Researcher: The target is a YugN-like family protein from Brevibacillus.

Target sequence: MQLECNTLVGMIQPLWYVEKTLLEQGFHRSKSQDSPTYNARIYDSSTGMTYNLQIPTRHTVPKECENEETIKIGSPYLKLKTALRTSQEDLLIPRAIKAAAEHKLAEIADYLSKPHQQTGK

Starting minibinder: NNPRRGEIWYLLRNDKRKVLPVRDFARARIMVRKYFPGVRFRVLSILRFRREGEDYAVIRFRVR

Backbone model:
């Protein structure tokens, strides 16, 4: 299921800043090298099911002056991670799982909206 | 389903009885051990939120 977070989707930021923020928030980067995808696992204690929250990114044309790679944040995606595949159009993701994911995405958007160009301390 | 070393997981639970304060990492560890027995881990943070009248807690932990 695709999630909506207008404050996060389309945001362009330095890769190091996004990655640092997402790793601190419980995401891990997939092995793909071309476009980083960040994943967090959500375990629902009431059902025993595990879900994966994915945040895809795409490289942008970098500004060259600081050797700084930038990325554009894509639309987050939430899916069941278990091996049993019953997924089709009507796959139910529990409201609590969607709520947890949405709350985390909003928190990430807030973190990434903070000034970080204040490198001069 | 098998946590691997270095992974960070979110444990979601309904906390309608409000038994997990955001600063109680000792209690959070007890809760994580209940669902991940034998797994070495470190609690990183506790998030609480309310949705549709229900209280939830999310424990973020790192597998060691």
């Amino acid at each position: 299921m695709q999630l909506e977070c207008n404050t996060l989707v389309g945001m362009i930021q330095p890769l190091w800043y996004v990655e640092k923020t997402l790793l601190e928030q419980g995401f891990h980067r997939s092995k793909s090298q071309d476009s980083p995808t960040y994943n967090a696992r959500i375990y629902d204690s009431s059902t025993g099911m595990t879900y994966n929250l994915q945040i895809p990114t795409r490289h942008t044309v970098p500004k060259e002056c600081e050797n700084e790679e930038t990325i554009k944040i894509g639309s987050p995606y939430l899916k069941l991670k278990t091996a049993l595949r019953t997924s089709q159009e009507d796959l139910l993701i529990p409201r609590a799982i969607k709520a947890a994911a949405e709350h985390k995405l909003a928190e990430i958007a807030d973190y990434l909206s903070k000034p970080h160009q204040q490198t001069g301390k | 389903n098998n946590p691997r070393r270095g992974e960070i997981w979110y444990l979601l639970r309904n906390d309608k009885r409000k038994v997990l304060p955001v600063r109680d990492f000792a209690r959070a560890r007890i809760m994580v051990r209940k669902y991940f027995p034998g797994v070495r881990f470190r609690v990183l943070s506790i998030l609480r939120f309310r949705r549709e009248g229900e209280d939830y807690a999310v424990i973020r932990f790192r597998v060691r």

Modeller: All structures and changes in binding here are predictions, not measurements.

Researcher: What does L11Y+V58K do? Binder L11, on strand 1, rests against target Y43 and S45, while binder V58, on strand 3, grazes target A100.

Modeller: Predicted affinity falls sharply, so the start remains the parent sequence. The variant has no reliable pose. Crowding at 11 or a buried charge at 58 could be responsible, but their effects cannot be separated.

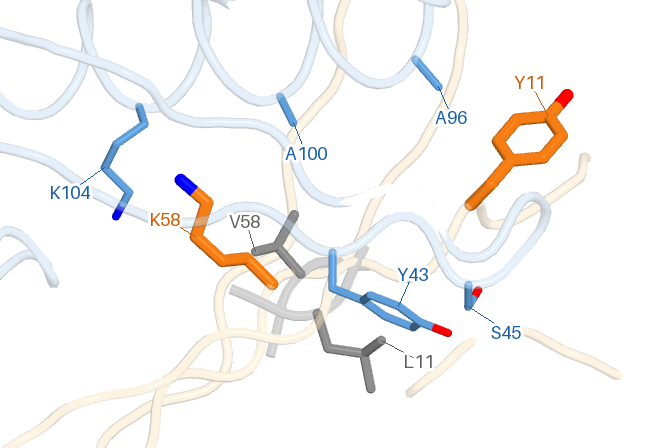
L11Y+V58K is overlaid on the parent's pose, with old side chains gray, new ones orange, and target Y43, S45, A96, A100 and K104 blue. Here and below, any dashes link polar atoms that lie close in one sampled model; a bond that most other predictions lack is treated as absent in the text.

Researcher: Binder F36, in a loop, contacts target Y43. How does F36Y fare?

Modeller: It is predicted to diminish binding greatly and is dropped. Its placement is uncertain, but tyrosine adds only a hydroxyl, suggesting that this spot tolerates extra polarity or length poorly.

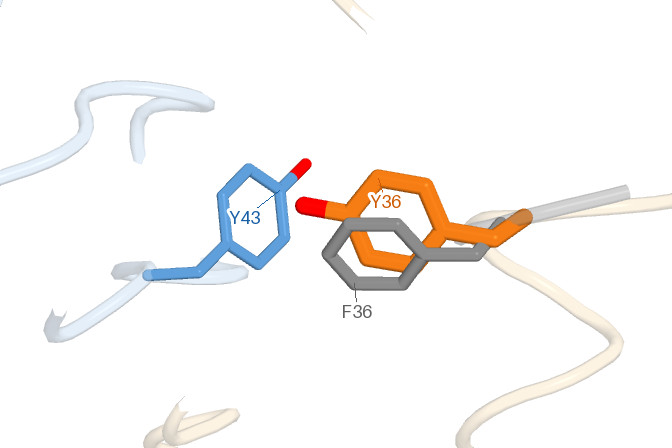
F36Y is shown beside target Y43.

Researcher: And I8Y+E52D? Binder I8, on strand 1, lies against target G26, and binder loop residue E52 forms a salt bridge with target R95.

Modeller: Predicted affinity is about level, and the parent stays. D52 keeps the bridge, but the pose shifts: Y8 meets target R41, and binder W9 leaves target R41, Y43 and T50 for Q25 and F27. Gains and losses may cancel.

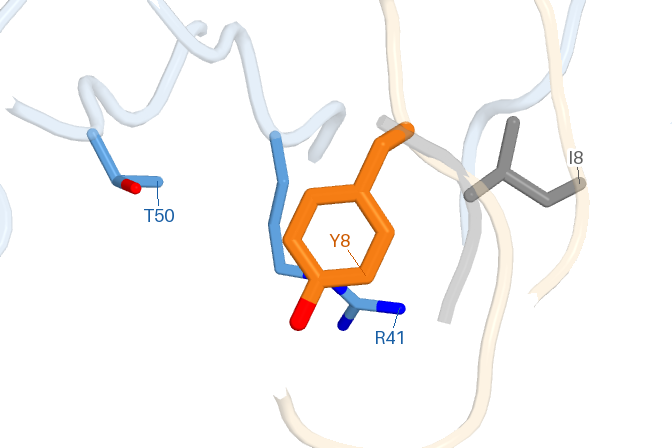
I8Y appears with target R41 and T50, the old binder overlaid on the new pose.

Researcher: What about F36I, again replacing the binder ring that meets target Y43?

Modeller: It is inferior by the score and is not kept. No dependable pose emerges. Since both isoleucine and tyrosine lose ground, the site probably prefers a flat, nonpolar ring.

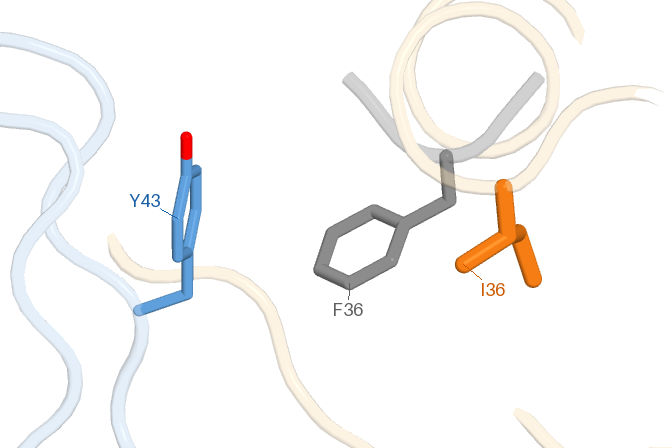
F36I is overlaid on the parent's pose beside target Y43.

Researcher: Binder R51, on strand 2, touches target A99 and pairs with the charge of target E102. What happens with R51P?

Modeller: Predicted binding hardly changes, so R51 stays. Proline keeps the A99 contact without the salt bridge, suggesting that the bridge contributes little. Binder F49 also loses target H103, while binder E52 settles against target R95.

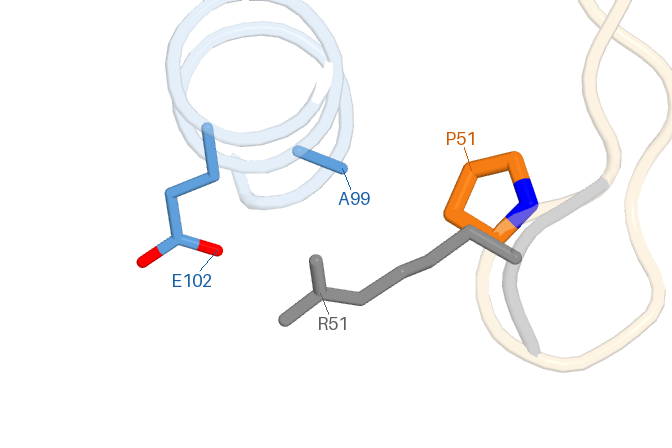
R51P is shown with target A99 and E102.

Researcher: Binder R13, on strand 1, only brushes target S45. What does R13N do?

Modeller: Predicted affinity is lower, and the parent stands. With no trustworthy pose, the contacts cannot explain why. Asparagine's low preference for strands is one possibility.

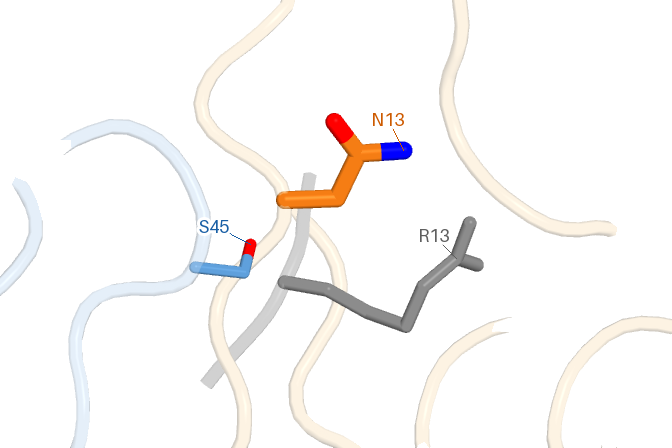
R13N is shown near target S45.

Researcher: How about R51H, replacing the binder arginine that reaches target A99 and E102?

Modeller: It is predicted to boost binding and enters the parent sequence. Histidine retains A99 and gives up the salt bridge, while binder L47 and R60 lose packing against target H103 and Q25, respectively. These contacts do not explain the gain, and removing arginine is not sufficient, since proline does that too.

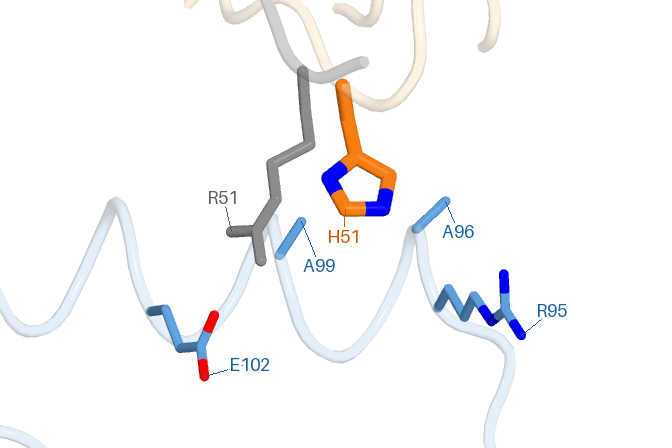
R51H appears among target R95, A96, A99 and E102.

Researcher: And R13V+K18D? Binder R13 skims target S45, and binder K18, in a loop, has no lasting target contact.

Modeller: Predicted affinity rises sharply, and both mutations are carried forward. Neither new residue engages the target more than before, but binder E7, Y10 and L12 gain packing against target R41, Q25 and A100, respectively. Binder Y10 loses target A40, and binder L11 loses target S45. Valine favors strands and may steady strand 1, which would fit the asparagine result, but K18D could equally contribute.

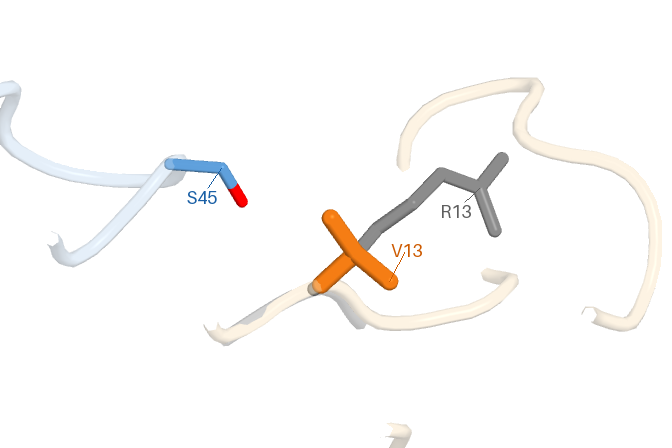
R13V is shown near target S45.

Researcher: Binder V58 only just reaches target A100. What comes of V58L?

Modeller: This variant is superior by the score and becomes the parent sequence. Leucine sits against A100 and K104 on the target's helix, and binder Y10 regains target A40. The longer nonpolar side chain probably fills space that valine leaves open.

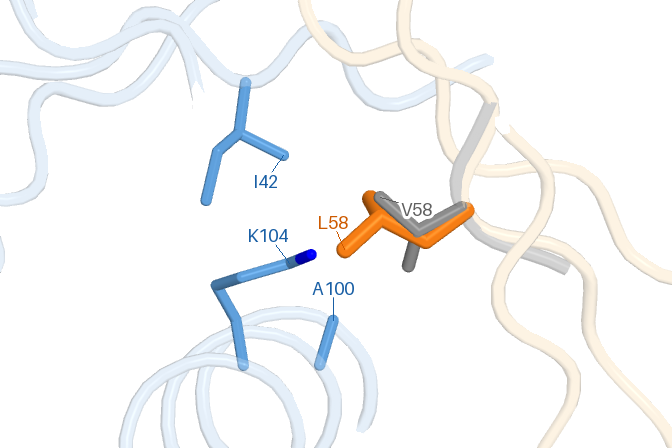
V58L appears with target I42, A100 and K104.

Researcher: Binder E7, on strand 1, lies along target R41 and forms a salt bridge with it. What about E7D?

Modeller: Predicted affinity holds steady, and E7 stays. Aspartate preserves both interactions, so the flexible arginine apparently accommodates either length.

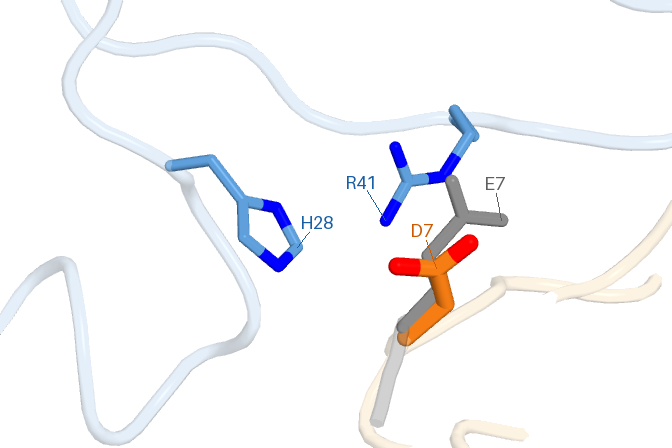
E7D is shown with target H28 and R41.

Researcher: Then E7Q+I8V? Binder E7 has that bridge, while binder I8 touches target G26 and hydrogen-bonds through its backbone to target R41.

Modeller: The variant is comparable by the score and is not adopted. Q7 still lies along R41 without the salt bridge, and V8 keeps both interactions. The charge pair seems dispensable.

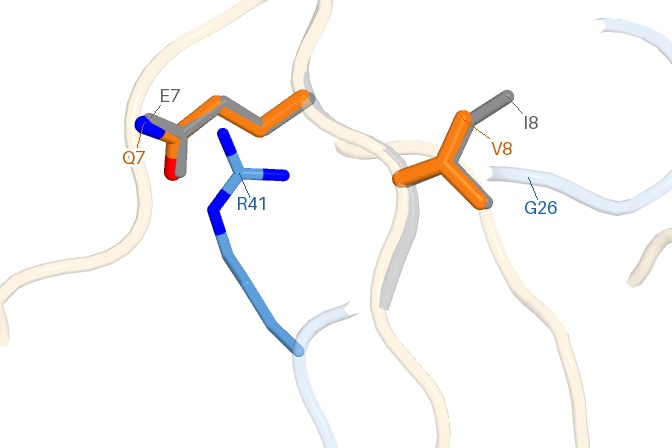
E7Q+I8V appears beside target G26 and R41.

Researcher: Binder H51 rests on target A99. How does H51D compare?

Modeller: Predicted binding is much the same, so histidine remains. Aspartate keeps A99 and adds a salt bridge to target R95, but binder N1, E7 and I8 lose some contact with target Y43 and R41. The new bridge may be offset, or worth little in water.

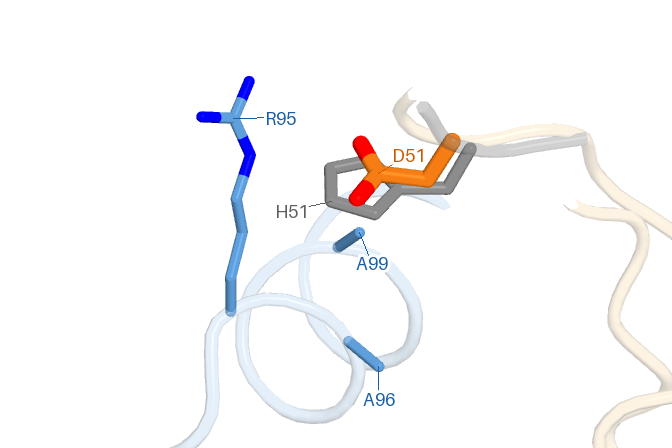
H51D is shown with target R95, A96 and A99.

Researcher: Y35, on the binder's helix, leans against target Y43 and S45. What does Y35F do?

Modeller: It leaves predicted affinity essentially unchanged, and the parent stays. Phenylalanine meets the same residues, suggesting that the ring does the work and the hydroxyl is optional.

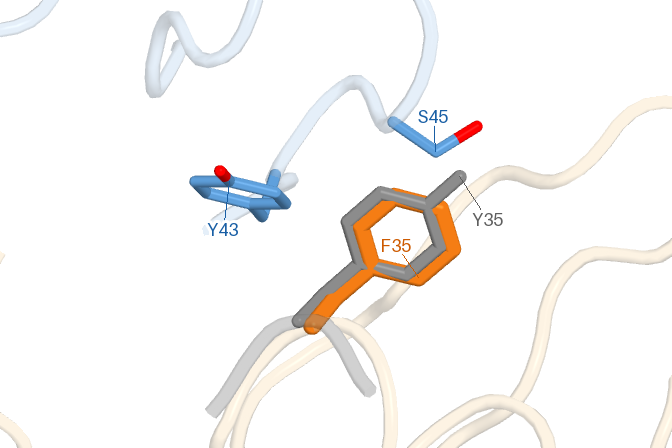
Y35F appears beside target Y43 and S45.

Researcher: And N1Q+D55G? Binder N1 touches target Y43 and hydrogen-bonds to target T50, while binder D55, on strand 3, has no consistent target partner.

Modeller: The score is similar, and neither mutation is kept. Q1 makes only glancing contact with T50, and G55 remains unengaged. The N-terminal contacts probably add little.

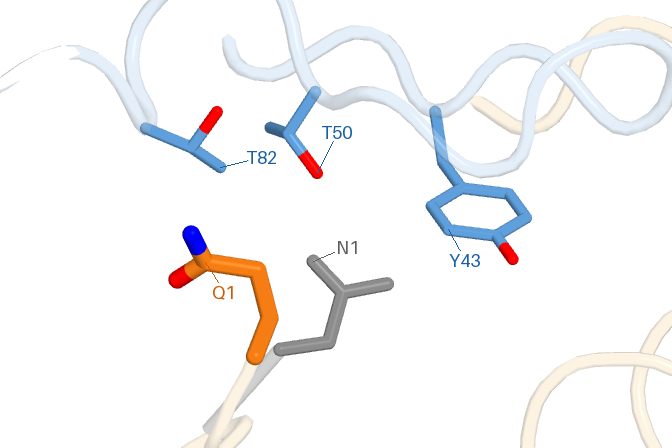
N1Q is shown with target Y43, T50 and T82.

Researcher: Binder Y56, on strand 3, covers target A96. What about Y56F?

Modeller: Predicted affinity scarcely moves, so Y56 stays. Phenylalanine covers A96 too, so this contact apparently needs no hydroxyl.

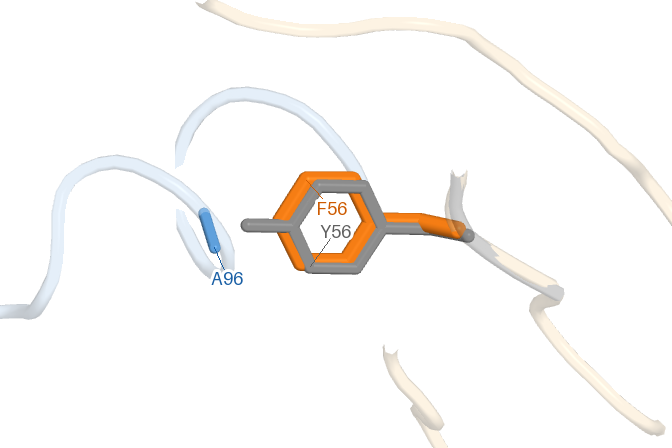
Y56F appears beside target A96.

Researcher: How does I8M+V19G fare? Binder I8 contacts target G26 and, through its backbone, target R41. Binder loop residue V19 makes no stable contact.

Modeller: It is about even by the score, and the parent is retained. M8 preserves both interactions, and G19 gains none. Binder position 8 seems tolerant, perhaps because a backbone hydrogen bond needs no particular side chain.

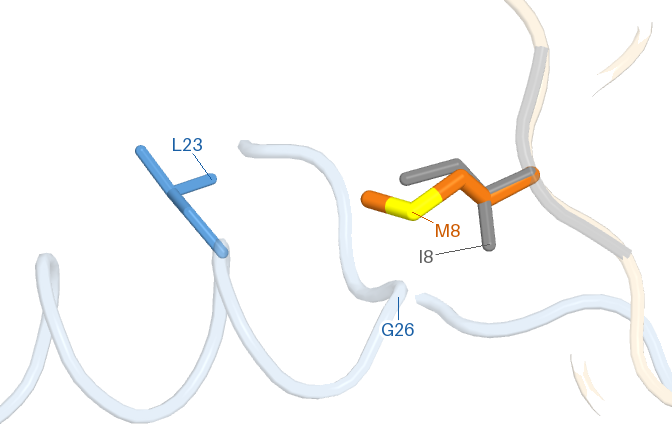
I8M is shown with target L23 and G26.

Researcher: Which design ranks best overall?

Modeller: The one carrying R13V+K18D+R51H+V58L. Its predicted affinity is far higher than the start's, and its interface is modelled with confidence.

Final sequence: NNPRRGEIWYLLVNDKRDVLPVRDFARARIMVRKYFPGVRFRVLSILRFRHEGEDYALIRFRVR

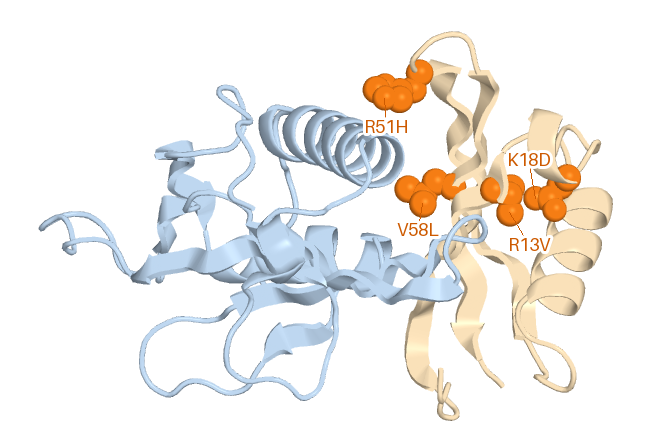
The whole final complex has the target in pale blue and the binder in pale orange, with side chains that differ from the start as orange spheres.

Researcher: What does this target want from a binder?

Modeller: The predictions favor strand pairing surrounded by nonpolar packing. The backbones of binder Y10 and L12 hydrogen-bond to target R41, Y43 and S45. Binder W9, L11, Y35 and F36 gather around target Y43. Binder position 35 accepts tyrosine or phenylalanine, whereas 36 prefers phenylalanine.

Binder L12, L47, F49, H51, Y56 and L58 cover the target helix between A96 and K104. On the binder, leucine is favored over valine at 58, histidine or aspartate suits 51, and either tested ring serves at 56. Valine at 13 and aspartate at 18 are favored as a pair, despite little direct contact.

Binder positions 1, 7 and 8 appear permissive, and salt bridges from 7 or 51 bring no clear predicted benefit. The mutations to avoid are F36Y, F36I, R13N and the combination L11Y+V58K.